The target is probable nitrogen regulatory protein P-II from Pseudomonadota.

Target sequence: MPNTHPCKLVVIIAEEALEGPLAKDVMALGAHGYTVSDVRGCGSHGMRSGVWDADSSIRMEILCDADTSLAITRHVEDAYFRNYAMVTYVADVGVLRPEKFVR

Starting minibinder sequence: GPPRLRLTPLGAADADDADEAERRRRRMRLLSSDAEYDEERDEFEVRIETDLGEFEVAIPAAVADGVIIFVADKGRSMRFRAERVRQ

A model of the two together, with the target as the first chain:
């Protein structure tokens, strides 16, 4: 197995309209980049959600260091949780080239 | 057997020093939780049922160890530690 370095993967699933604001926020908080995809979905996910429609949702992924991941998750909680339904998760991952995603 | 994912609630307080106002703001009651492995996608379908509704997220198995936060509107949330479990 090649040497890997510990990193965080921050994932935010939120309504499509939030892509612009979230992208600006994560970059301002120290992310070196992010990816966005449509929520892989079926309408059944949206129909079963009590507060959220998956048909108009995005999945944003950010690889970053631990300090940045904490800054992002705290900011999303402070700025978005009051008015928007969403899912966030933070995972521990290993990366081959950490300088592209941390610091 | 198939891979499994253990979900451990972390509580709304998040912090041992949270005050009563913060606890009231975070009131969501867990009714059930489940994580089902999808072999075709190599993902866990994580579902929770709460008094505010049902939530779900697909998490790739390769990155399934971590923390998940489900957020209802009005600032109410629930946090879980997720861990892969050997059979």
């Amino acid at each position: 197995m090649p040497n890997t370095h510990p990193c965080k993967l921050v994932v935010i699933i939120a309504e499509e309209a939030l892509e612009g604001p979230l992208a600006k926020d994560v970059m301002a908080l120290g992310a070196h980049g992010y990816t966005v995809s449509d929520v892989r979905g079926c309408g059944s996910h949206g129909m079963r959600s009590g507060v959220w429609d998956a048909d108009s949702s995005i999945r944003m992924e950010i690889l970053c260091d631990a300090d940045t991941s904490l800054a992002i998750t705290r900011h999303v909680e402070d700025a978005y949780f009051r008015n928007y339904a969403m899912v966030t998760y933070v995972a521990d991952v290993g990366v081959l080239r950490p300088e592209k995603f941390v610091r | 057997g198939p891979p499994r994912l253990r979900l451990t609630p972390l509580g709304a307080a998040d912090a041992d020093d949270a005050d009563e106002a913060e606890r009231r703001r975070r009131r969501m009651r867990l009714l059930s939780s489940d994580a089902e492995y999808d072999e075709e996608r190599d993902e866990f379908e994580v579902r929770i049922e709460t008094d505010l509704g049902e939530f779900e997220v697909a998490i790739p198995a390769a990155v399934a160890d971590g923390v998940i936060i489900f957020v209802a509107d009005k600032g109410r949330s629930m946090r879980f530690r997720a861990e892969r479990v050997r059979q």

All structures and binding changes here are computed predictions, not measurements.

## Round 1

Problem: Binder loop residue G75 shares a backbone hydrogen bond with target F81. Is predicted binding preserved, improved or reduced following G75Q?

Solution: Greatly reduced, so the starting design remains the running best. The variant cannot be placed reliably on the target. The loop may need glycine's flexibility or small size.

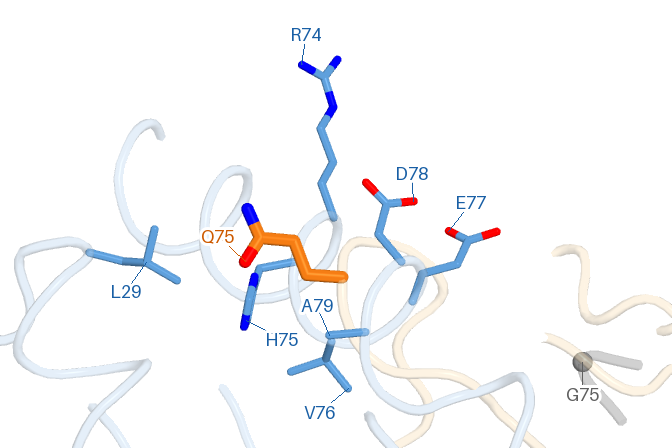
G75Q, old side chain gray and new orange, with target residues including R74, E77 and D78 in blue. The close-ups each come from a single predicted structure, whose polar contacts are dashed; the text counts only contacts that most of the models share.

## Round 2

Problem: Binder V67, in strand 5, pairs its backbone with target V90. What would you expect V67Y to do to binding?

Solution: Probably weaken it. The predicted arrangement becomes uncertain, perhaps because tyrosine's bulk disturbs the strand pairing.

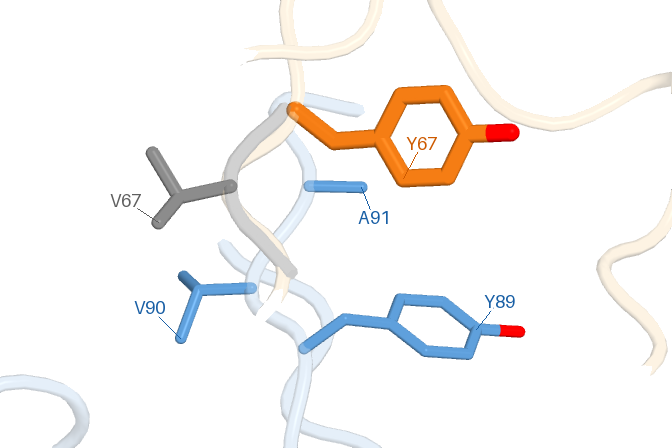
V67Y with target Y89, V90 and A91.

## Round 3

Problem: Binder R47 has no consistent target contact, while G75 bonds to target F81's backbone. Assess whether R47Q/G75I damages binding.

Solution: It does; predicted binding suffers badly, and no dependable complex emerges. Losing glycine again is the likelier cause, though the replacements are not separated.

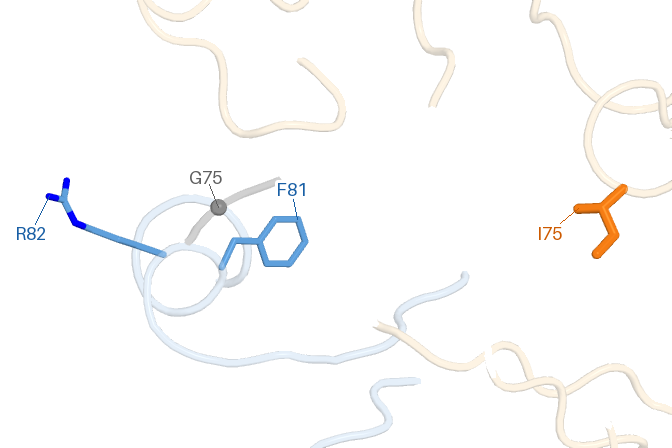
G75I with target F81 and R82.

## Round 4

Problem: Binder E54 lacks a steady partner, whereas V71 rests against target F81 and M86 and pairs with the latter's backbone. Does E54P/V71L make a weaker binder?

Solution: Yes, a much weaker one in the model, with no clear placement. Proline could disrupt binder strand 4, leucine could crowd the interface, or both.

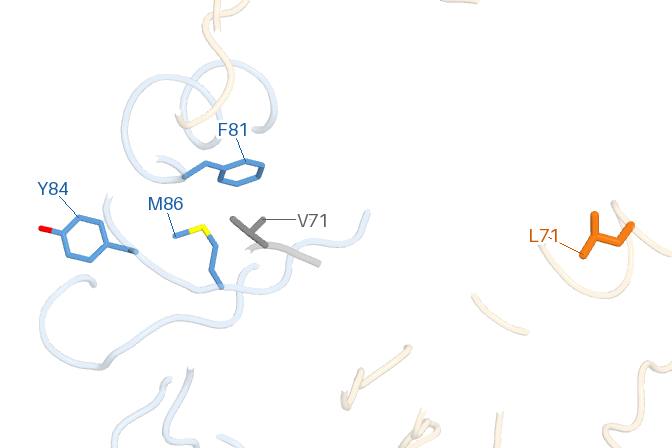
V71L with target F81, Y84 and M86.

## Round 5

Problem: Binder E56 grazes target W52 and V87, and binder G75 bonds to target F81. Would E56I/G75M bind more weakly than the running best, or more strongly?

Solution: Far more weakly, the model predicts, leaving the contacts unresolved. Suspicion again falls on the lost glycine, although E56I may contribute.

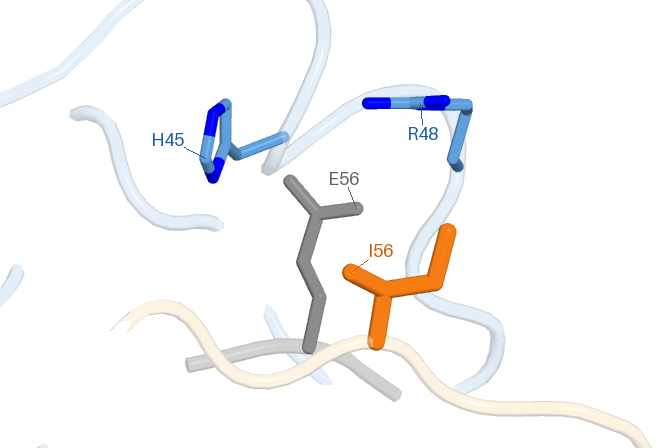
E56I with target H45 and R48.

## Round 6

Problem: Binder V67 hydrogen-bonds to target V90, backbone to backbone. Is V67L expected to keep, gain or lose binding?

Solution: Likely to lose a great deal, and no trustworthy complex results. Since tyrosine also hurts, valine's compact, strand-favoring shape may matter more than hydrophobicity alone.

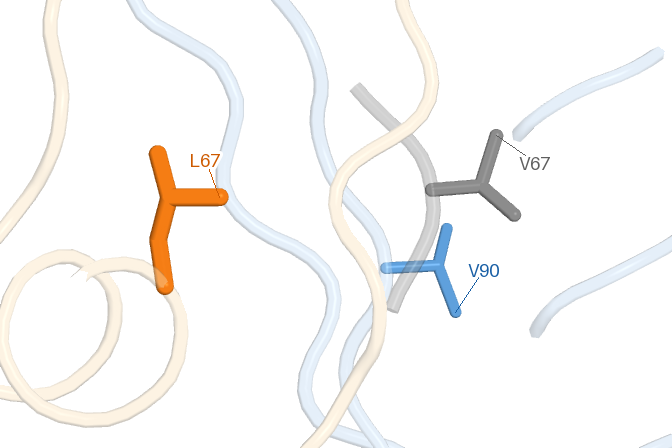
V67L with target V90.

## Round 7

Problem: Binder E54 makes no lasting contact, and G75 holds target F81's backbone. Is predicted binding preserved, improved or reduced following E54S/G75Y?

Solution: Sharply reduced, with the binder's position in doubt. E54S is not tested alone, but the result fits a loop that tolerates side chains poorly at position 75.

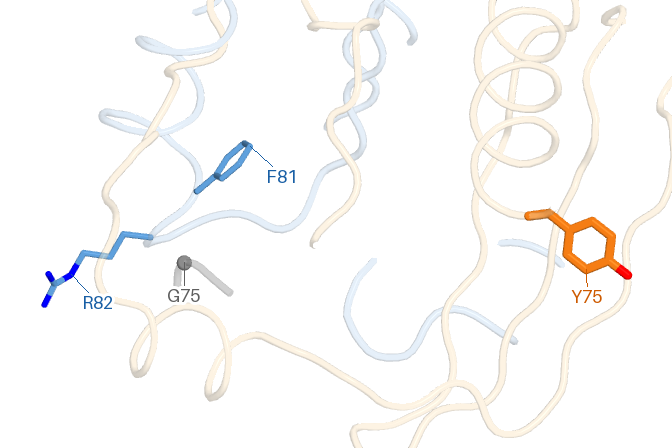
G75Y with target F81 and R82.

## Round 8

Problem: Binder F55 leans on target V51, and binder loop residue D65 pairs its backbone with target D92. What would you expect F55M/D65Y to do to binding?

Solution: Probably weaken it severely. With no reliable predicted structure, the contacts cannot explain the loss or assign it to either replacement.

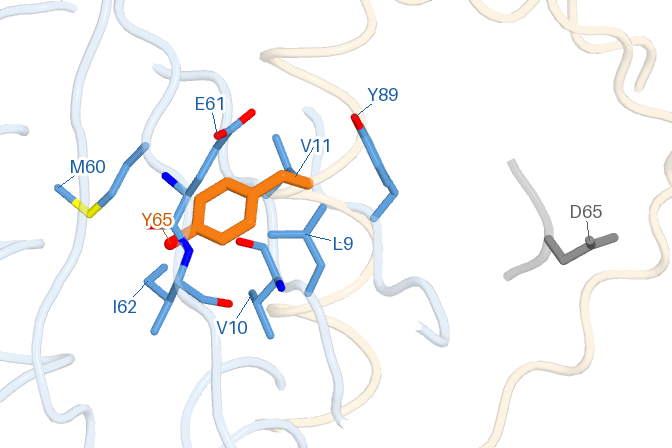
D65Y with target residues including L9, V11 and Y89.

## Round 9

Problem: Binder V71 nestles against target F81 and M86. Assess whether V71L alone damages binding.

Solution: It does; predicted binding suffers heavily even without E54P, and the placement is again unsure. Leucine may reach too far for this spot or support the strand less well.

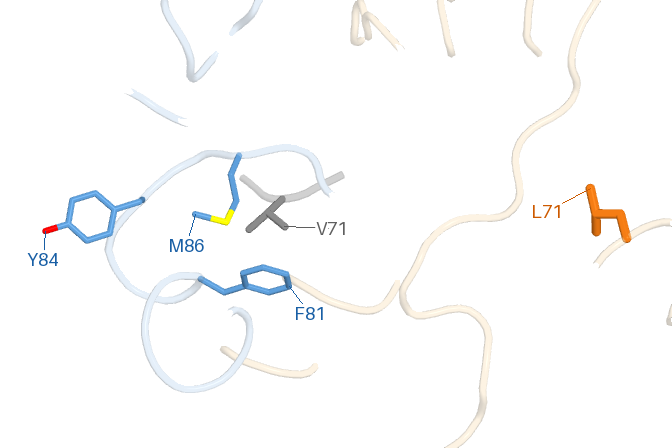
V71L with target F81, Y84 and M86.

## Round 10

Problem: Binder I68, in strand 5, lies against target Y89. Does I68E make a weaker binder?

Solution: No, it is predicted to be far stronger, and becomes the running best. The strand pairing slips by one residue: binder E68 takes over the backbone bond to target V90 from binder V67, which now meets target Y89. Binder F55 gains target V87, binder V63 trades target L9 for A91, and binder D65 releases target D92. A charge may suit the aromatic surface poorly, nudging the strand into a better-fitting alignment.

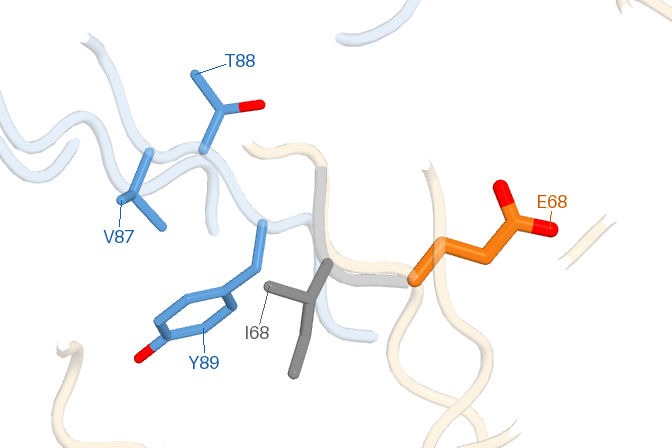
I68E with target V87, T88 and Y89.

## Round 11

Problem: Binder F70 now pairs with target T88's backbone, while binder K74 brushes target S49, F81 and R82. Would F70M/K74Y bind more weakly than the running best, or more strongly?

Solution: Probably neither; the predictions are roughly equal, and the pair is dropped. Binder M70 keeps the backbone bond and reaches target F81, while binder Y74 contacts target S49 and N83 and bonds to Y84. Losses elsewhere, including binder E68's bond to target V90, may offset these gains.

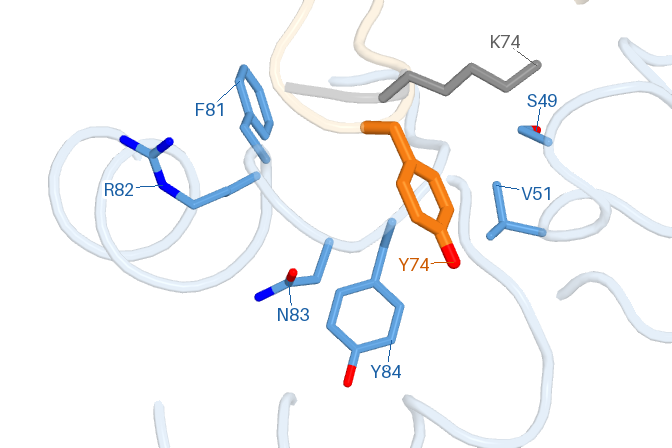
K74Y with target residues including S49, N83 and Y84.

## Round 12

Problem: Binder E54 now touches target S44 and forms a backbone hydrogen bond to it. Is E54W expected to keep, gain or lose binding?

Solution: Likely to keep it, leaving the running best unchanged. The tryptophan lies along target R40 through G43, and new backbone bonds form to target G41 and G43, but binder E68's bond to target V90 disappears. The exchange appears to be even.

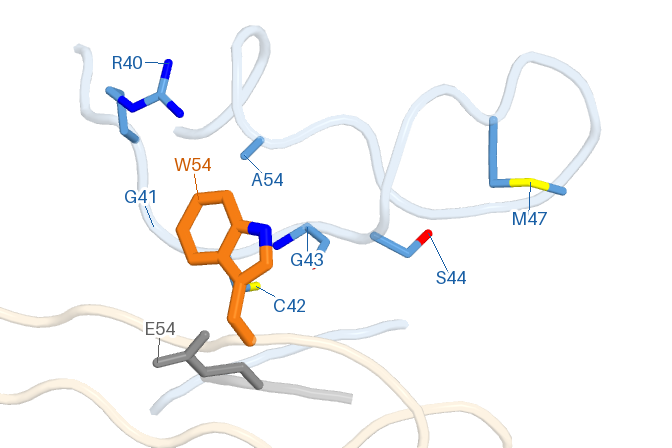
E54W with target R40 through S44, M47 and A54.

## Round 13

Problem: Binder I59 and I69 both press against target Y89. Is predicted binding preserved, improved or reduced following I59K/I69R?

Solution: Drastically reduced, with no convincing complex. Positive charges probably disrupt the hydrophobic cluster around that ring, though either replacement could be responsible.

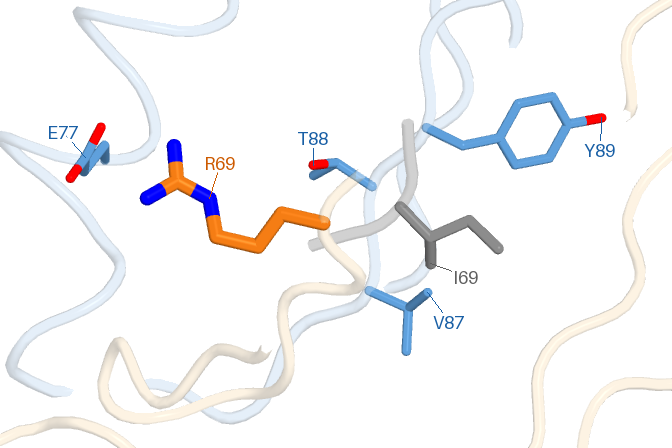
I69R with target E77, V87, T88 and Y89.

## Round 14

Problem: Binder F70 and A72 pair with the backbones of target T88 and M86, respectively, and the alanine also touches target F81. What would you expect F70M/A72G to do to binding?

Solution: Strengthen it, by prediction, so both join I68E in the running best. Both backbone bonds persist, and binder M70 settles against target T73, E77 and F81. Binder K74 and S77 gain hydrogen bonds to target F81 and E77, respectively, while binder G75 loses one to target R82. Removing alanine's methyl may let flexible methionine fit against the target helix, but neither replacement is tested alone.

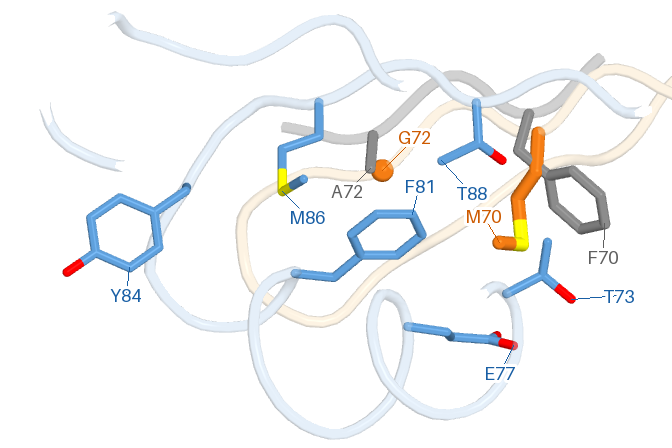
F70M/A72G with target T73, E77, F81, Y84, M86 and T88.

## Round 15

Problem: Binder E54 skims target M47 and S49, and binder E68 pairs with target V90. Assess whether E54V/E68I damages binding.

Solution: It doesn't; predicted binding is stable, and the running best stands. Binder V54 only grazes target G46, V51 and W52. Binder I68 keeps the backbone bond, suggesting that this design holds its alignment without glutamate.

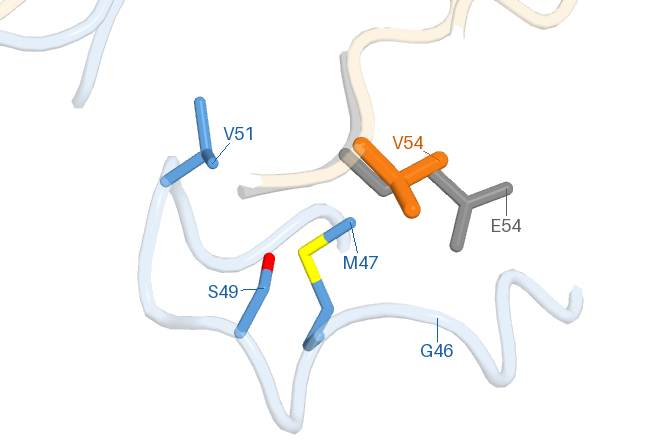
E54V with target G46, M47, S49 and V51.

## Round 16

Problem: Binder E54 lightly contacts target M47 and S49, and binder I59 sits on target Y89. Does E54V/I59V make a weaker binder?

Solution: Not weaker, just about equivalent in the model, and the pair is not kept. Binder V59 still reaches target Y89, so a smaller hydrophobic residue seems sufficient. Binder V54 merely brushes target R48 and S49.

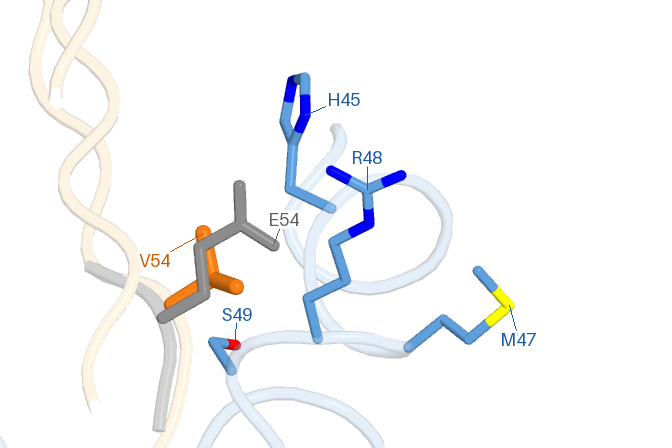
E54V with target H45, M47, R48 and S49.

## What the predictions favor

The best design overall carries I68E/F70M/A72G and is predicted to bind far better than the start.

Final sequence: GPPRLRLTPLGAADADDADEAERRRRRMRLLSSDAEYDEERDEFEVRIETDLGEFEVAIPAAVADGVEIMVGDKGRSMRFRAERVRQ

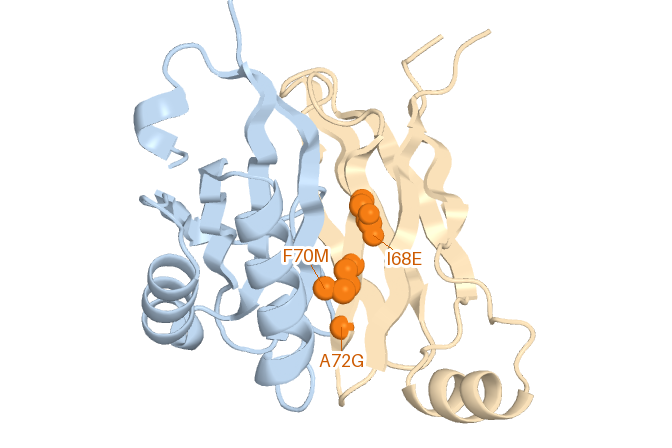
The final complex, target pale blue and binder pale orange, with side chains that differ from the start as orange spheres.

The predictions favor a binder strand that extends the target's sheet, with binder positions 68, 70 and 72 bonding through their backbones to target V90, T88 and M86. In this alignment, position 68 accepts glutamate or isoleucine, while methionine at 70, facing the target helix, is favored together with glycine at 72.

Hydrophobic side chains at binder positions 55, 57, 59, 63, 67, 69 and 71 cover the target surface formed by I13, V87, Y89 and A91. Isoleucine or valine serves at 59. Binder position 54 seems tolerant in the shifted alignment, but extra contacts there bring no predicted gain.

The predictions argue against placing positive charges at binder positions 59 and 69 together. They also disfavor enlarging binder V67 or V71, replacing G75, and the F55M/D65Y pair, although those replacements are tested only in the starting alignment.